Target, the Flp pilus assembly protein TadD from Sphingomonas pseudosanguinis: MIRLEKDWPRMLAICTRAQEDAGIAEPGIKSVQQGAALRCQGYALIELHRYDEAEARYRAALALDPKDAKAQNELRYISEQRAKAKEGSPTS
Starting binder, an antibody Fv made of VH and VL: VH: EVQLQESGPGLVQPSQSLSITCTVSGFSIRRNFVHWVRQSPGKGLEWLGVILVEDIVNYNAAFISRLSISKDNSKSQVFFKMNSLQTNDTAIYFCVRLDLFHEPVVYWGQGTLVTVSA VL: DVLMTQTPLSLPVSLGDQASISCRSSQTLLDDGIFDDLEWYLQKPGQSPKLLIYKASKRASGVPDRFSGSGSGTDFTLKISRVEAADLGVYYCFQSFQTPYTFGGGTKLEIK

Predicted starting complex, target first:
């Protein structure tokens, strides 16, 4: 099976489909599958440098489960990447 | 530079409580997580829990009835308290920064040996 | 809880040999369809564990390329292609897929 980790637009599409599929799962499974799909979308969006969209996905995962440590970790990573980008900008 | 340092009692008698303080530097515990792991000869490495943002704690269910984790952001300290110790709680206790998702950030403290004996 | 079964418990080798360590999980560690939440640590005597491999196959910073991780789902392998004396210690696999996070029982790499 070809790994998808370098085809981020395709990965984002696959994970978006997975979120839709999770939405019709049994209630006990739905929350877990939706969280995983949201984190997958967020990861692809980070790799595409689409940080605002990635943040939205990870915050949605936290709304499903406030104990989602992976989502919280990626939000900190996004914040760090935004700070790095600001350091490289002219000061106003 | 990131450092974590555990400070504990060394020796504890059976049925007593254990308190360990993890003092960190090089990162903020307000926005970063601290995990607790112990290592014993009989059970190897065991993950005990993690304190998240907003003081949310995710405990290992096997320990939840006797374990409490808290923190003081202004002191950069995380507190580990475990009640009703027995001899099989003898272990090295570690606090750990463990961020594994996008890029790993992993720092273990040196560990503190806690011996439970009569 | 996710059970992590690690084999062998002890692995004696000669310097320069290839070493192979197995880790099996009681359920899939494949998170989000992309990565396995499986890590490998080395603990040398008197030291805290050090991260070697994350996401089943990615080497942590500063880890020599003679270390490689492979596998997916429930079956994972750590290989060391030319064992050096500095590789002595206990190797642990670790799952970060779901809480409680759990470690394998360890594999002691010993040089004959």
């Amino acid at each position: 099976m070809i790994r998808l980790e370098k085809d981020w637009p395709r990965m984002l599409a696959i994970c978006t489909r997975a979120q839709e599929d999770a939405g019709i799962a049994e209630p006990g499974i739905k929350s877990v599958q939706q969280g995983a799909a949201l984190r997958c979308q967020g990861y692809a969006l980070i790799e595409l440098h689409r940080y605002d969209e990635a943040e939205a996905r990870y915050r949605a995962a936290l709304a499903l489960d406030p104990k989602d440590a992976k989502a919280q970790n990626e939000l900190r990573y996004i914040s760090e990447q935004r700070a790095k980008a600001k350091e490289g900008s002219p000061t106003s | 530079e990131v450092q974590l340092q555990e400070s504990g009692p060394g020796l504890v008698q059976p049925s007593q409580s254990l308190s360990i303080t993890c003092t960190v530097s090089g990162f903020s515990i307000r926005r970063n997580f601290v995990h607790w792991v112990r290592q014993s000869p009989g059970k190897g490495l065991e993950w005990l829990g993690v304190i998240l943002v907003e003081d949310i704690v995710n405990y290992n269910a096997a320990f939840i009835s006797r374990l409490s984790i808290s923190k003081d952001n202004s002191k950069s300290q995380v507190f580990f308290k475990m009640n009703s110790l027995q001899t099989n709680d003898t272990a090295i206790y570690f606090c750990v920064r463990l961020d594994l998702f996008h890029e790993p950030v992993v720092y273990w403290g040196q560990g503190t040996l806690v011996t439970v004996s009569a | 809880d996710v059970l992590m079964t690690q084999t062998p418990l002890s692995l004696p080798v000669s310097l320069g040999d290839q070493a192979s360590i197995s880790c099996r999980s009681s359920q899939t560690l494949l998170d989000d369809g992309i990565f396995d939440d499986l890590e490998w640590y080395l603990q040398k005597p008197g030291q805290s564990p050090k991260l070697l491999i994350y996401k089943a196959s990615k080497r942590a910073s500063g880890v020599p390329d003679r270390f490689s991780g492979s596998g997916s789902g429930t079956d994972f392998t750590l290989k060391i292609s030319r064992v050096e004396a500095a590789d002595l210690g206990v190797y642990y696999c670790f799952q970060s897929f779901q809480t409680p996070y759990t470690f394998g029982g360890g594999t002691k790499l010993e040089i004959k």
All structures and binding outcomes given here are computed by a prediction model, and none is measured. Residues are numbered sequentially along each chain.

True or false: VH Asn32→Tyr strengthens binding to the target.
Result: True; binding is predicted to improve, and this mutant becomes the reference. In CDR-H1, Asn32 hydrogen-bonds to the target's Arg76 and lies against it. Tyr32 still covers Arg76 but hydrogen-bonds to the target's Glu80 instead. The larger aromatic side chain probably helps by spanning both residues.

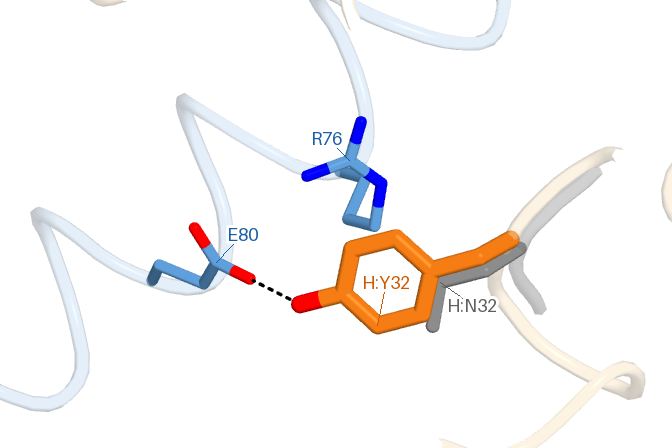
Close-up of VH Asn32→Tyr with the target's Arg76 and Glu80; the old side chain is gray, the new one orange and the target's residues blue. Each close-up shows one of several predicted models, with close polar atoms joined by dashes; the discussion ignores those that don't recur across predictions.

Does binding survive VH Asn58→Met (CDR-H2), VH Glu103→Arg (CDR-H3) and VL Tyr101→Arg (CDR-L3) intact?
Result: No, it is predicted to weaken greatly, and the reference stays. Before the change, Glu103 rests against the target's Tyr77, while Asn58 and VL Tyr101 only graze Lys67 and Ala69. The mutant's placement on the target is too uncertain to compare contacts, so the loss can't be assigned to any one of the three mutations.

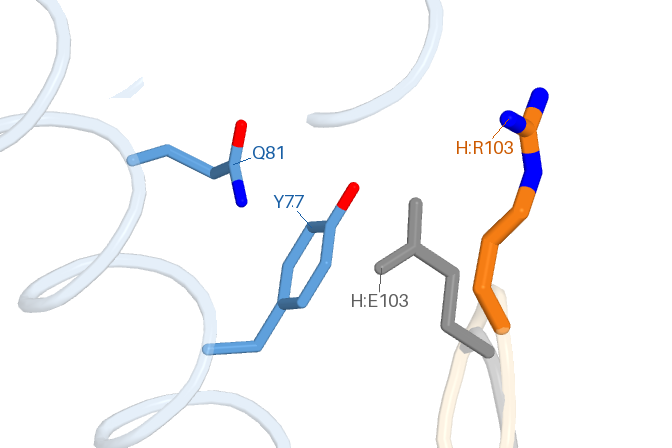
Close-up of VH Glu103→Arg with the target's Tyr77 and Gln81.

What's the binding verdict on VH Phe33→Leu (CDR-H1) combined with VH Phe101→Tyr and VH His102→Arg (both CDR-H3)?
Result: Favorable: much stronger predicted binding, and a new reference. Leu33 keeps Phe33's contacts with the target's Ala69 and Gln72 but not Asn73. Phe101 touches only Glu74, whereas Tyr101 also reaches Arg39, Tyr43 and Lys70 and hydrogen-bonds to the backbone of Arg39. His102 hydrogen-bonds to Glu47 and Glu74; Arg102 forms salt bridges with both and stays against Tyr43, Ile46 and Tyr77. A positive charge plausibly suits the two glutamates, though the three mutations are not separated here.

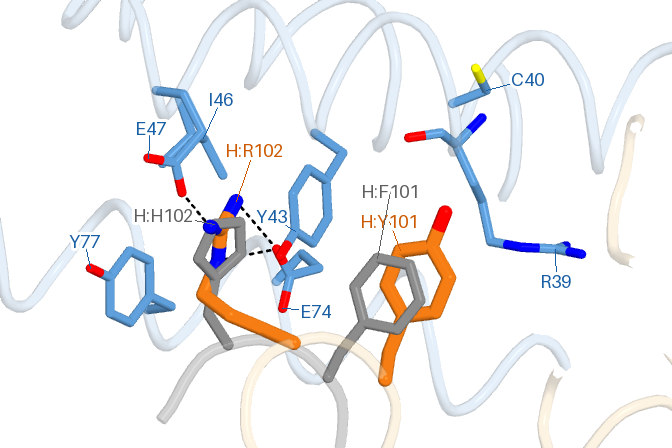
Close-up of VH His102→Arg and Phe101→Tyr with the target's Arg39, Cys40, Tyr43, Ile46, Glu47, Glu74 and Tyr77.

Do VH Tyr101→Trp, VH Arg102→Tyr and VL Ile34→Ala (CDR-L1), made together, disrupt the binder's association with the target?
Result: Yes, the predicted association is weaker, and the reference stays. Trp101 keeps Tyr43 and Glu74 but loses Arg39 and Lys70. Tyr102 keeps only Tyr43, giving up both salt bridges. Ala34 just grazes Met11 and Cys40, which Ile34 covers well. Lost charge pairing and lost bulk may both contribute, in proportions this mutant can't show.

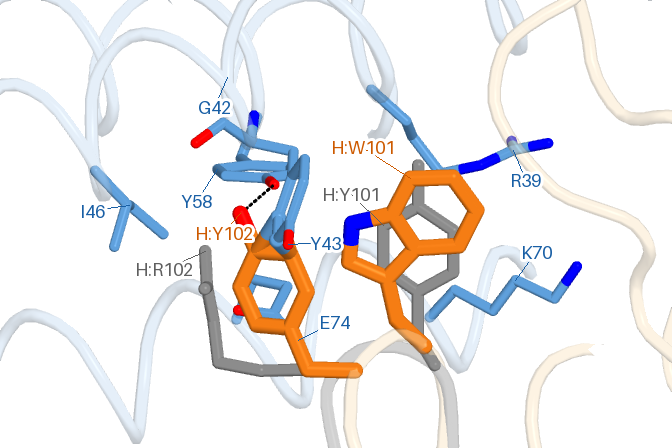
Close-up of VH Tyr101→Trp and Arg102→Tyr with the target's Arg39, Gly42, Tyr43, Ile46, Tyr58, Lys70 and Glu74.

For binding to the target, is the VH Arg102→Val variant an upgrade or a downgrade?
Result: A downgrade, by prediction; the reference stays. This mutation stands alone, so the effect belongs to position 102. Val102 still lies against the target's Tyr43 and Tyr77, and its backbone hydrogen-bonds to Glu74, but contact with Ile46 and the salt bridges to Glu47 and Glu74 are gone. An uncharged side chain probably leaves the two glutamates poorly satisfied.

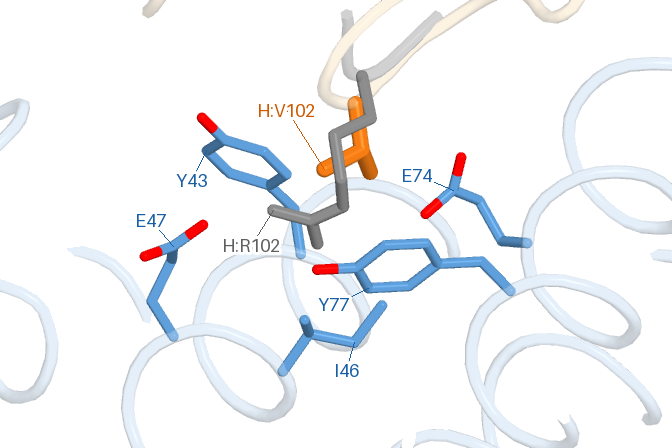
Close-up of VH Arg102→Val with the target's Tyr43, Ile46, Glu47, Glu74 and Tyr77.

Suppose VH Val57→Ile (CDR-H2), VL Leu30→Val and VL Asp32→Gly (both CDR-L1) were present. Would this binder become a poorer binder of the target?
Result: No, about as good as before by prediction, so the reference stays. Position 57 only brushes the target's Lys67 with either residue, and position 30 has no steady contact in either version. Asp32 rests on Ala36 and Ala37, and Gly32 touches the target only lightly. Little seems to be at stake because Asp32 has no charged partner in this reference.

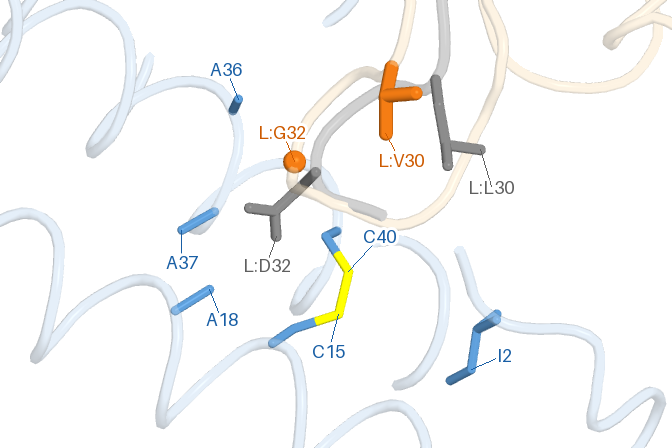
Close-up of VL Asp32→Gly and Leu30→Val with the target's Ile2, Cys15, Ala18, Ala36, Ala37 and Cys40.

True or false: VH Leu33→Tyr together with VL Ser96→His (CDR-L3) strengthens binding to the target.
Result: False; predicted binding gets much weaker, and the reference stays. Tyr33 gains a hydrogen bond to the target's Gln72 and contact with Asn73 but leaves Ala69. Nearby, VH Val53 loses its contacts with Gln72, and VH Asn58 loses its hydrogen bond to the backbone of Lys67. Position 96 keeps its backbone hydrogen bond to Lys70. The bulkier Tyr33 may disturb the neighboring loop, but the pairing leaves that unproven.

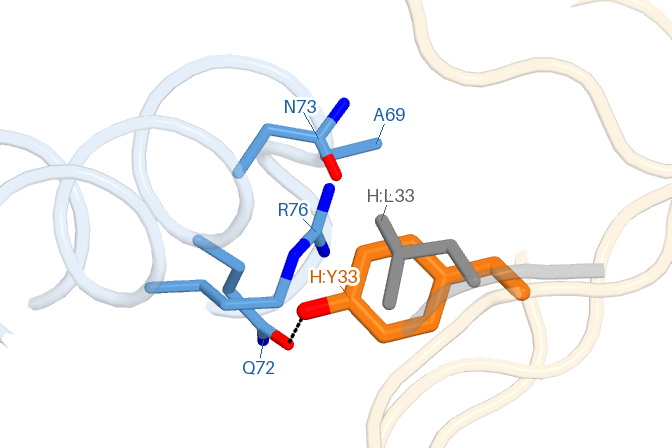
Close-up of VH Leu33→Tyr with the target's Ala69, Gln72, Asn73 and Arg76.

Does binding survive VH Tyr32→Asn intact?
Result: No, it is predicted to weaken greatly, and the reference stays. Asn32 recovers a hydrogen bond to the target's Arg76 and still touches it, but the link to Glu80 disappears. VH Arg97 also ends up near Arg76, where like charges should repel. As in the first mutant, the comparison favors Tyr, probably for its larger aromatic side chain and its reach to Glu80.

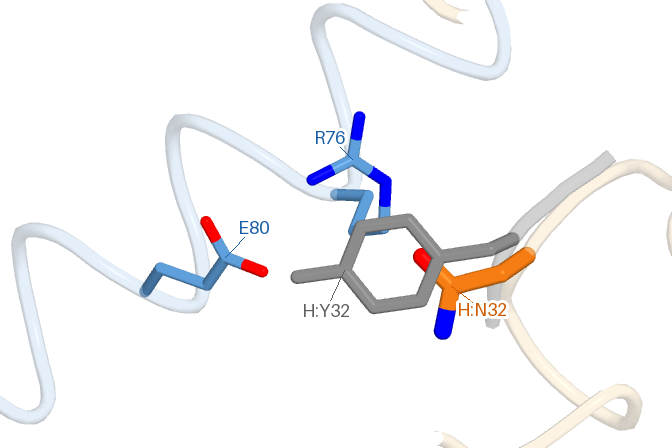
Close-up of VH Tyr32→Asn with the target's Arg76 and Glu80.

What's the binding verdict on VH Arg31→Thr (CDR-H1), VH Asn58→Asp (CDR-H2) and VL Asp31→Gln (CDR-L1) together?
Result: Favorable: stronger predicted binding, and a new reference. Arg31 only grazes the target's Arg76, while Thr31 settles against it. Asp58 stays beside Lys67 but loses Asn58's hydrogen bond to that residue's backbone. VL Asp31 gives up salt bridges to Arg39 and Lys70; Gln31 keeps contact with Lys70, and VL Asp32 now forms a salt bridge with Arg39. Better charge matching is a plausible reason, but the three mutations are not separated.

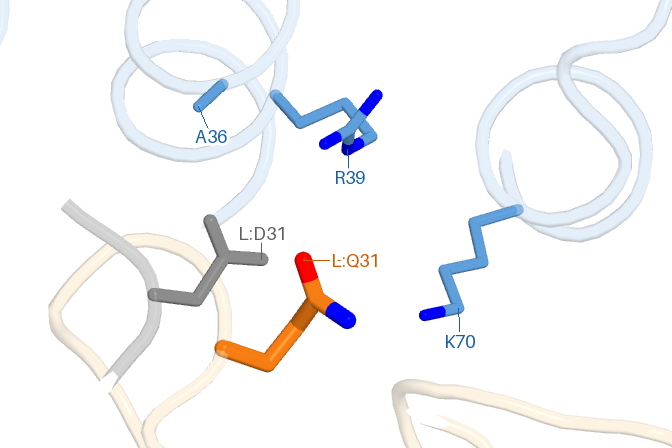
Close-up of VL Asp31→Gln with the target's Ala36, Arg39 and Lys70.

Do VH Arg30→Ser (CDR-H1) and VH Val53→Ile (CDR-H2) disrupt the binder's association with the target?
Result: No, the predicted association is essentially unaffected, and the reference stays. Position 30 has no steady contact before or after. Ile53 keeps what Val53 has, a backbone hydrogen bond to the target's Gln72 and side-chain contact with it. The two are similar hydrophobic residues, which fits the small effect.

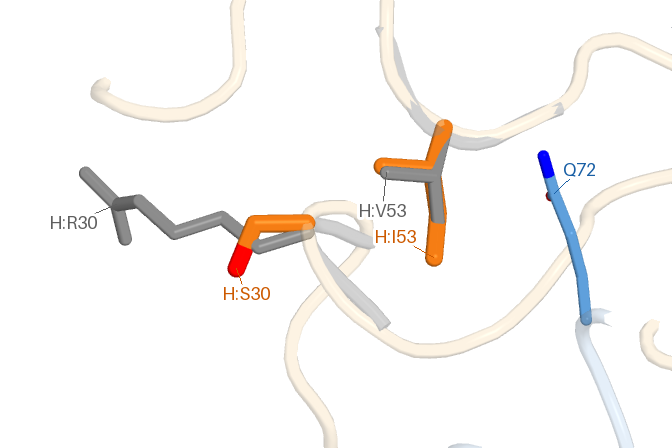
Close-up of VH Val53→Ile and Arg30→Ser with the target's Gln72.

For binding to the target, is the VH Arg102→Gly variant an upgrade or a downgrade?
Result: A downgrade, and a large one by prediction; the reference stays. Arg102 holds salt bridges to the target's Glu47 and Glu74, a hydrogen bond to the backbone of Tyr43, and contact with Tyr43, Ile46 and Tyr77. Gly102 has no side chain to replace any of this, the likely reason for the loss. The mutant's placement is too uncertain for its new contacts to be read.

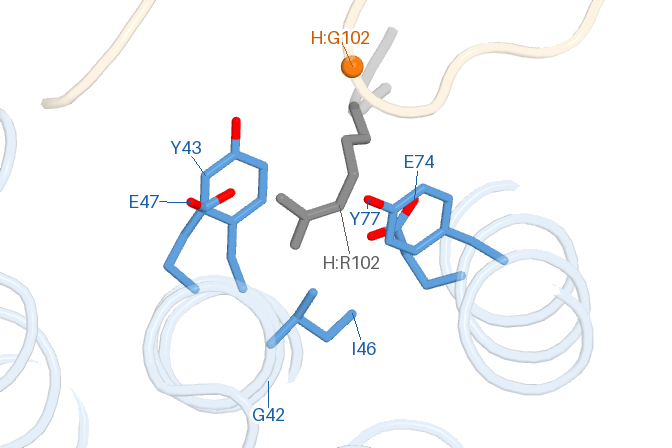
Close-up of VH Arg102→Gly, with the variant laid onto the earlier design's pose, and the target's Gly42, Tyr43, Ile46, Glu47, Glu74 and Tyr77.

Suppose VL Phe35→Tyr (CDR-L1) and VL Lys55→Ile (CDR-L2) were present. Would this binder become a poorer binder of the target?
Result: Yes, a poorer one by prediction, so the reference stays. Phe35 lies against the target's Tyr43, and Lys55 hydrogen-bonds to the same residue. Tyr35 moves to Arg3 and Ile55 to Leu4, so both contacts with Tyr43 vanish. That shared loss is a reasonable explanation, though the mutations are not tested apart.

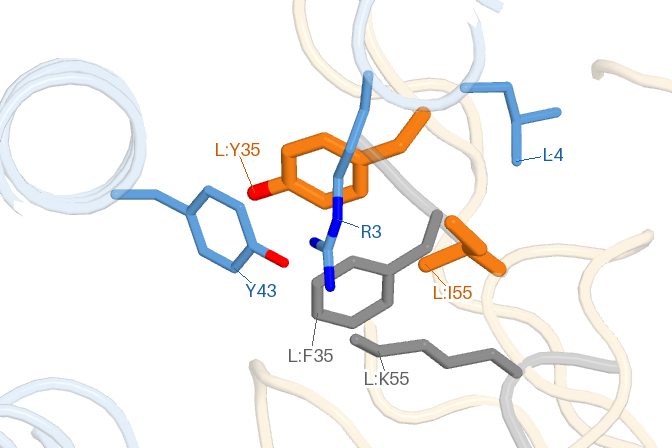
Close-up of VL Phe35→Tyr and Lys55→Ile with the target's Arg3, Leu4 and Tyr43.

True or false: VH Pro104→Thr (CDR-H3) with VL Asp37→Ala (CDR-L1) strengthens binding to the target.
Result: True; binding is predicted to improve, and this mutant becomes the reference. Position 104 has no steady contact before or after. Asp37 forms a salt bridge with the target's Lys70, and Ala37 touches nothing steadily. VH Tyr101 regains its hydrogen bond to the backbone of Arg39, while VL Phe35 leaves Tyr43. These contacts don't clearly explain the gain, and neither mutation can claim it alone.

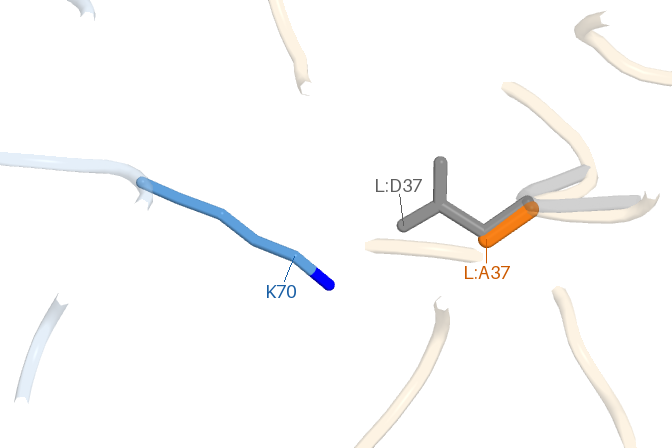
Close-up of VL Asp37→Ala with the target's Lys70.

Does binding survive VL Asp32→Val intact?
Result: No, it is predicted to weaken, and the reference stays. Asp32 now forms a salt bridge with the target's Arg39 and also touches Ala36. Val32 turns to Met11 and Cys40 instead. A hydrophobic side chain can't pair with Arg39's charge, which probably outweighs the new contacts. In the earlier mutant with Gly32, that salt bridge was absent from the reference, so there was less to lose.

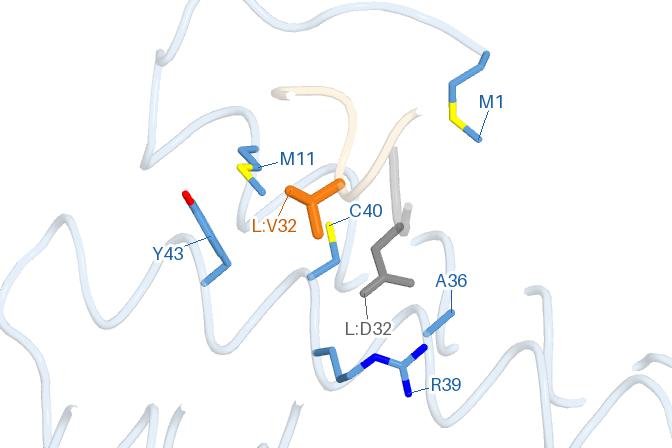
Close-up of VL Asp32→Val with the target's Met1, Met11, Ala36, Arg39, Cys40 and Tyr43.

What's the binding verdict on VH Thr31→Ser?
Result: Indifferent: no real change is predicted, and the reference stays. Thr31 and Ser31 both rest against the target's Arg76. Both are small, uncharged and carry a hydroxyl, so the swap likely alters little.

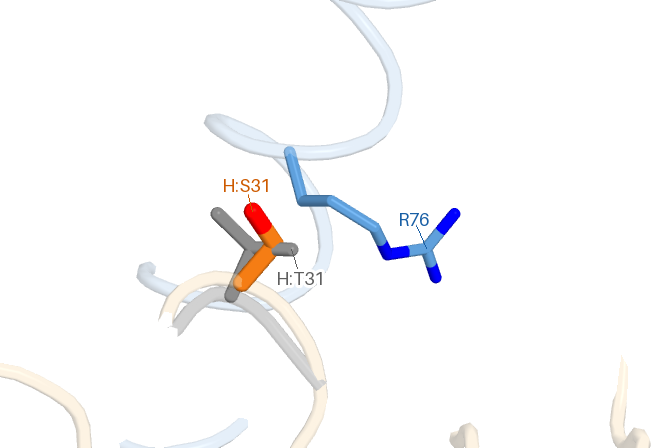
Close-up of VH Thr31→Ser with the target's Arg76.

Does VH Asp99→Glu (CDR-H3) disrupt the binder's association with the target?
Result: No, the predicted association is about the same, and the reference stays. Asp99 forms a salt bridge with the target's Arg76. Glu99 keeps it and adds some side-chain contact. The negative charge seems to matter more here than the side chain's length.

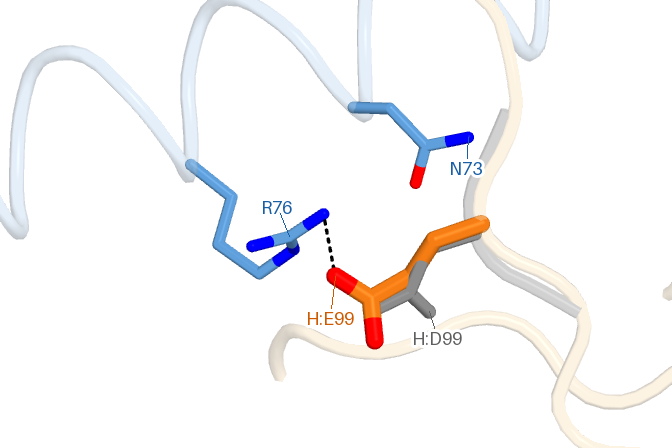
Close-up of VH Asp99→Glu with the target's Asn73 and Arg76.

For binding to the target, is the variant with VH Tyr32→Asn, VH Asp58→Asn and VH Arg102→His an upgrade or a downgrade?
Result: Neither; a sideways move by prediction, and the reference stays. Asn32 merely grazes the target's Arg76 and loses Glu80. Asn58 stays against Lys67, as Asp58 does. His102 replaces the salt bridges to Glu47 and Glu74 with hydrogen bonds and keeps Tyr43, Ile46 and Tyr77. His can evidently serve the glutamates in this model, but the contacts don't explain why losing Tyr32 costs so little here when it costs so much alone.

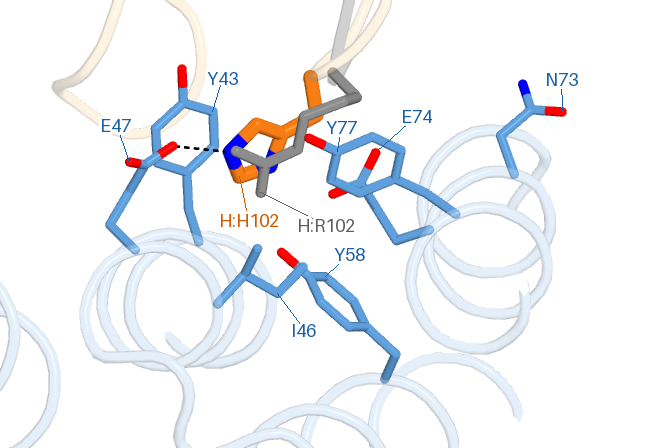
Close-up of VH Arg102→His with the target's Tyr43, Ile46, Glu47, Tyr58, Asn73, Glu74 and Tyr77.

Suppose VH Leu52→Ser (CDR-H2), VL Leu30→Phe and VL Asp32→Gln (both CDR-L1) were present. Would this binder become a poorer binder of the target?
Result: Yes, a much poorer one by prediction, so the reference stays. Leu52 covers the target's Lys67, Ala69 and Gln72, while Ser52 only grazes Gln72. Phe30 keeps Ile2 and Arg3 and adds Met1. Gln32 loses the salt bridge to Arg39. Lost hydrophobic bulk and lost charge are both plausible causes, and the combination doesn't rank them.

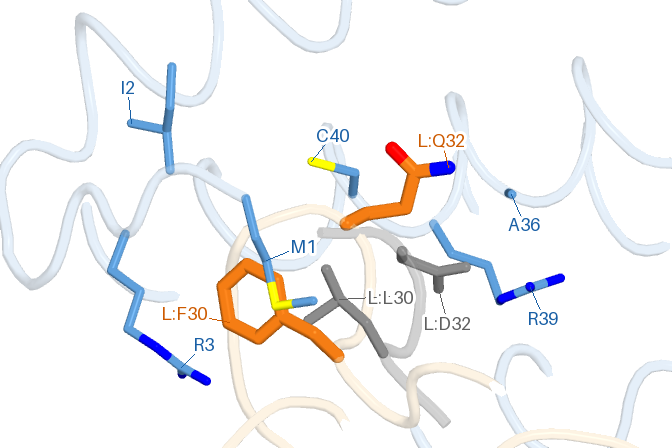
Close-up of VL Asp32→Gln and Leu30→Phe with the target's Met1, Ile2, Arg3, Ala36, Arg39 and Cys40.

The overall best is the mutant that introduced VH Pro104→Thr and VL Asp37→Ala, which is predicted to bind far better than the starting binder: VH: EVQLQESGPGLVQPSQSLSITCTVSGFSIRTYLVHWVRQSPGKGLEWLGVILVEDIVDYNAAFISRLSISKDNSKSQVFFKMNSLQTNDTAIYFCVRLDLYRETVVYWGQGTLVTVSA VL: DVLMTQTPLSLPVSLGDQASISCRSSQTLLQDGIFDALEWYLQKPGQSPKLLIYKASKRASGVPDRFSGSGSGTDFTLKISRVEAADLGVYYCFQSFQTPYTFGGGTKLEIK

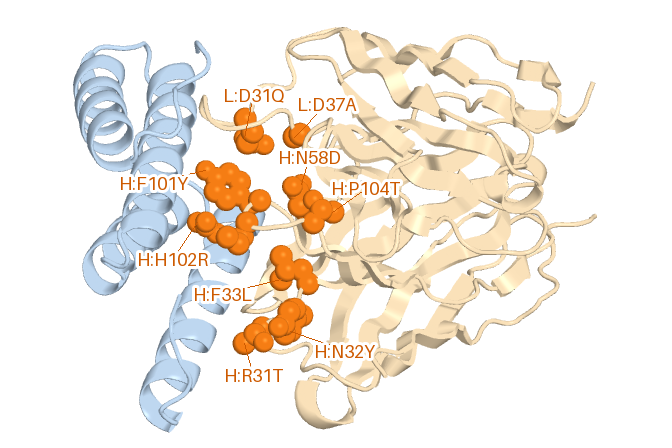
The whole final complex, with the target pale blue, the binder pale orange, and the side chains that differ from the start shown as orange spheres.

What does this target want from a binder? The predictions favor a positively charged, long side chain at VH 102, where Arg meets Glu47 and Glu74 among Tyr43, Ile46 and Tyr77. Val and Gly each weaken predicted binding on their own; His is tolerated in one combination. Beside it, Tyr at VH 101 looks suitable, and Trp appears only in a weaker combination.

Around the target's Arg76, an acid at VH 99 works as either Asp or Glu, and a small hydroxyl residue at VH 31 works as either Thr or Ser. Tyr at VH 32 is favored in both single comparisons, although one combination carries Asn there without a predicted loss. Near Lys67, Ala69 and Gln72, the model favors hydrophobic side chains: Leu at VH 52, Val or Ile at VH 53, and probably Leu at VH 33. Asp or Asn fits at VH 58.

On VL, Asp32 is worth keeping once it pairs with Arg39, while Asp37 appears dispensable. Phe35 and Lys55 are best kept together, since only their joint replacement is tested. The things to avoid are removing charge or bulk at VH 102, putting a hydrophobic residue at VL 32 and, more tentatively, a small polar residue at VH 52 or Tyr at VH 33.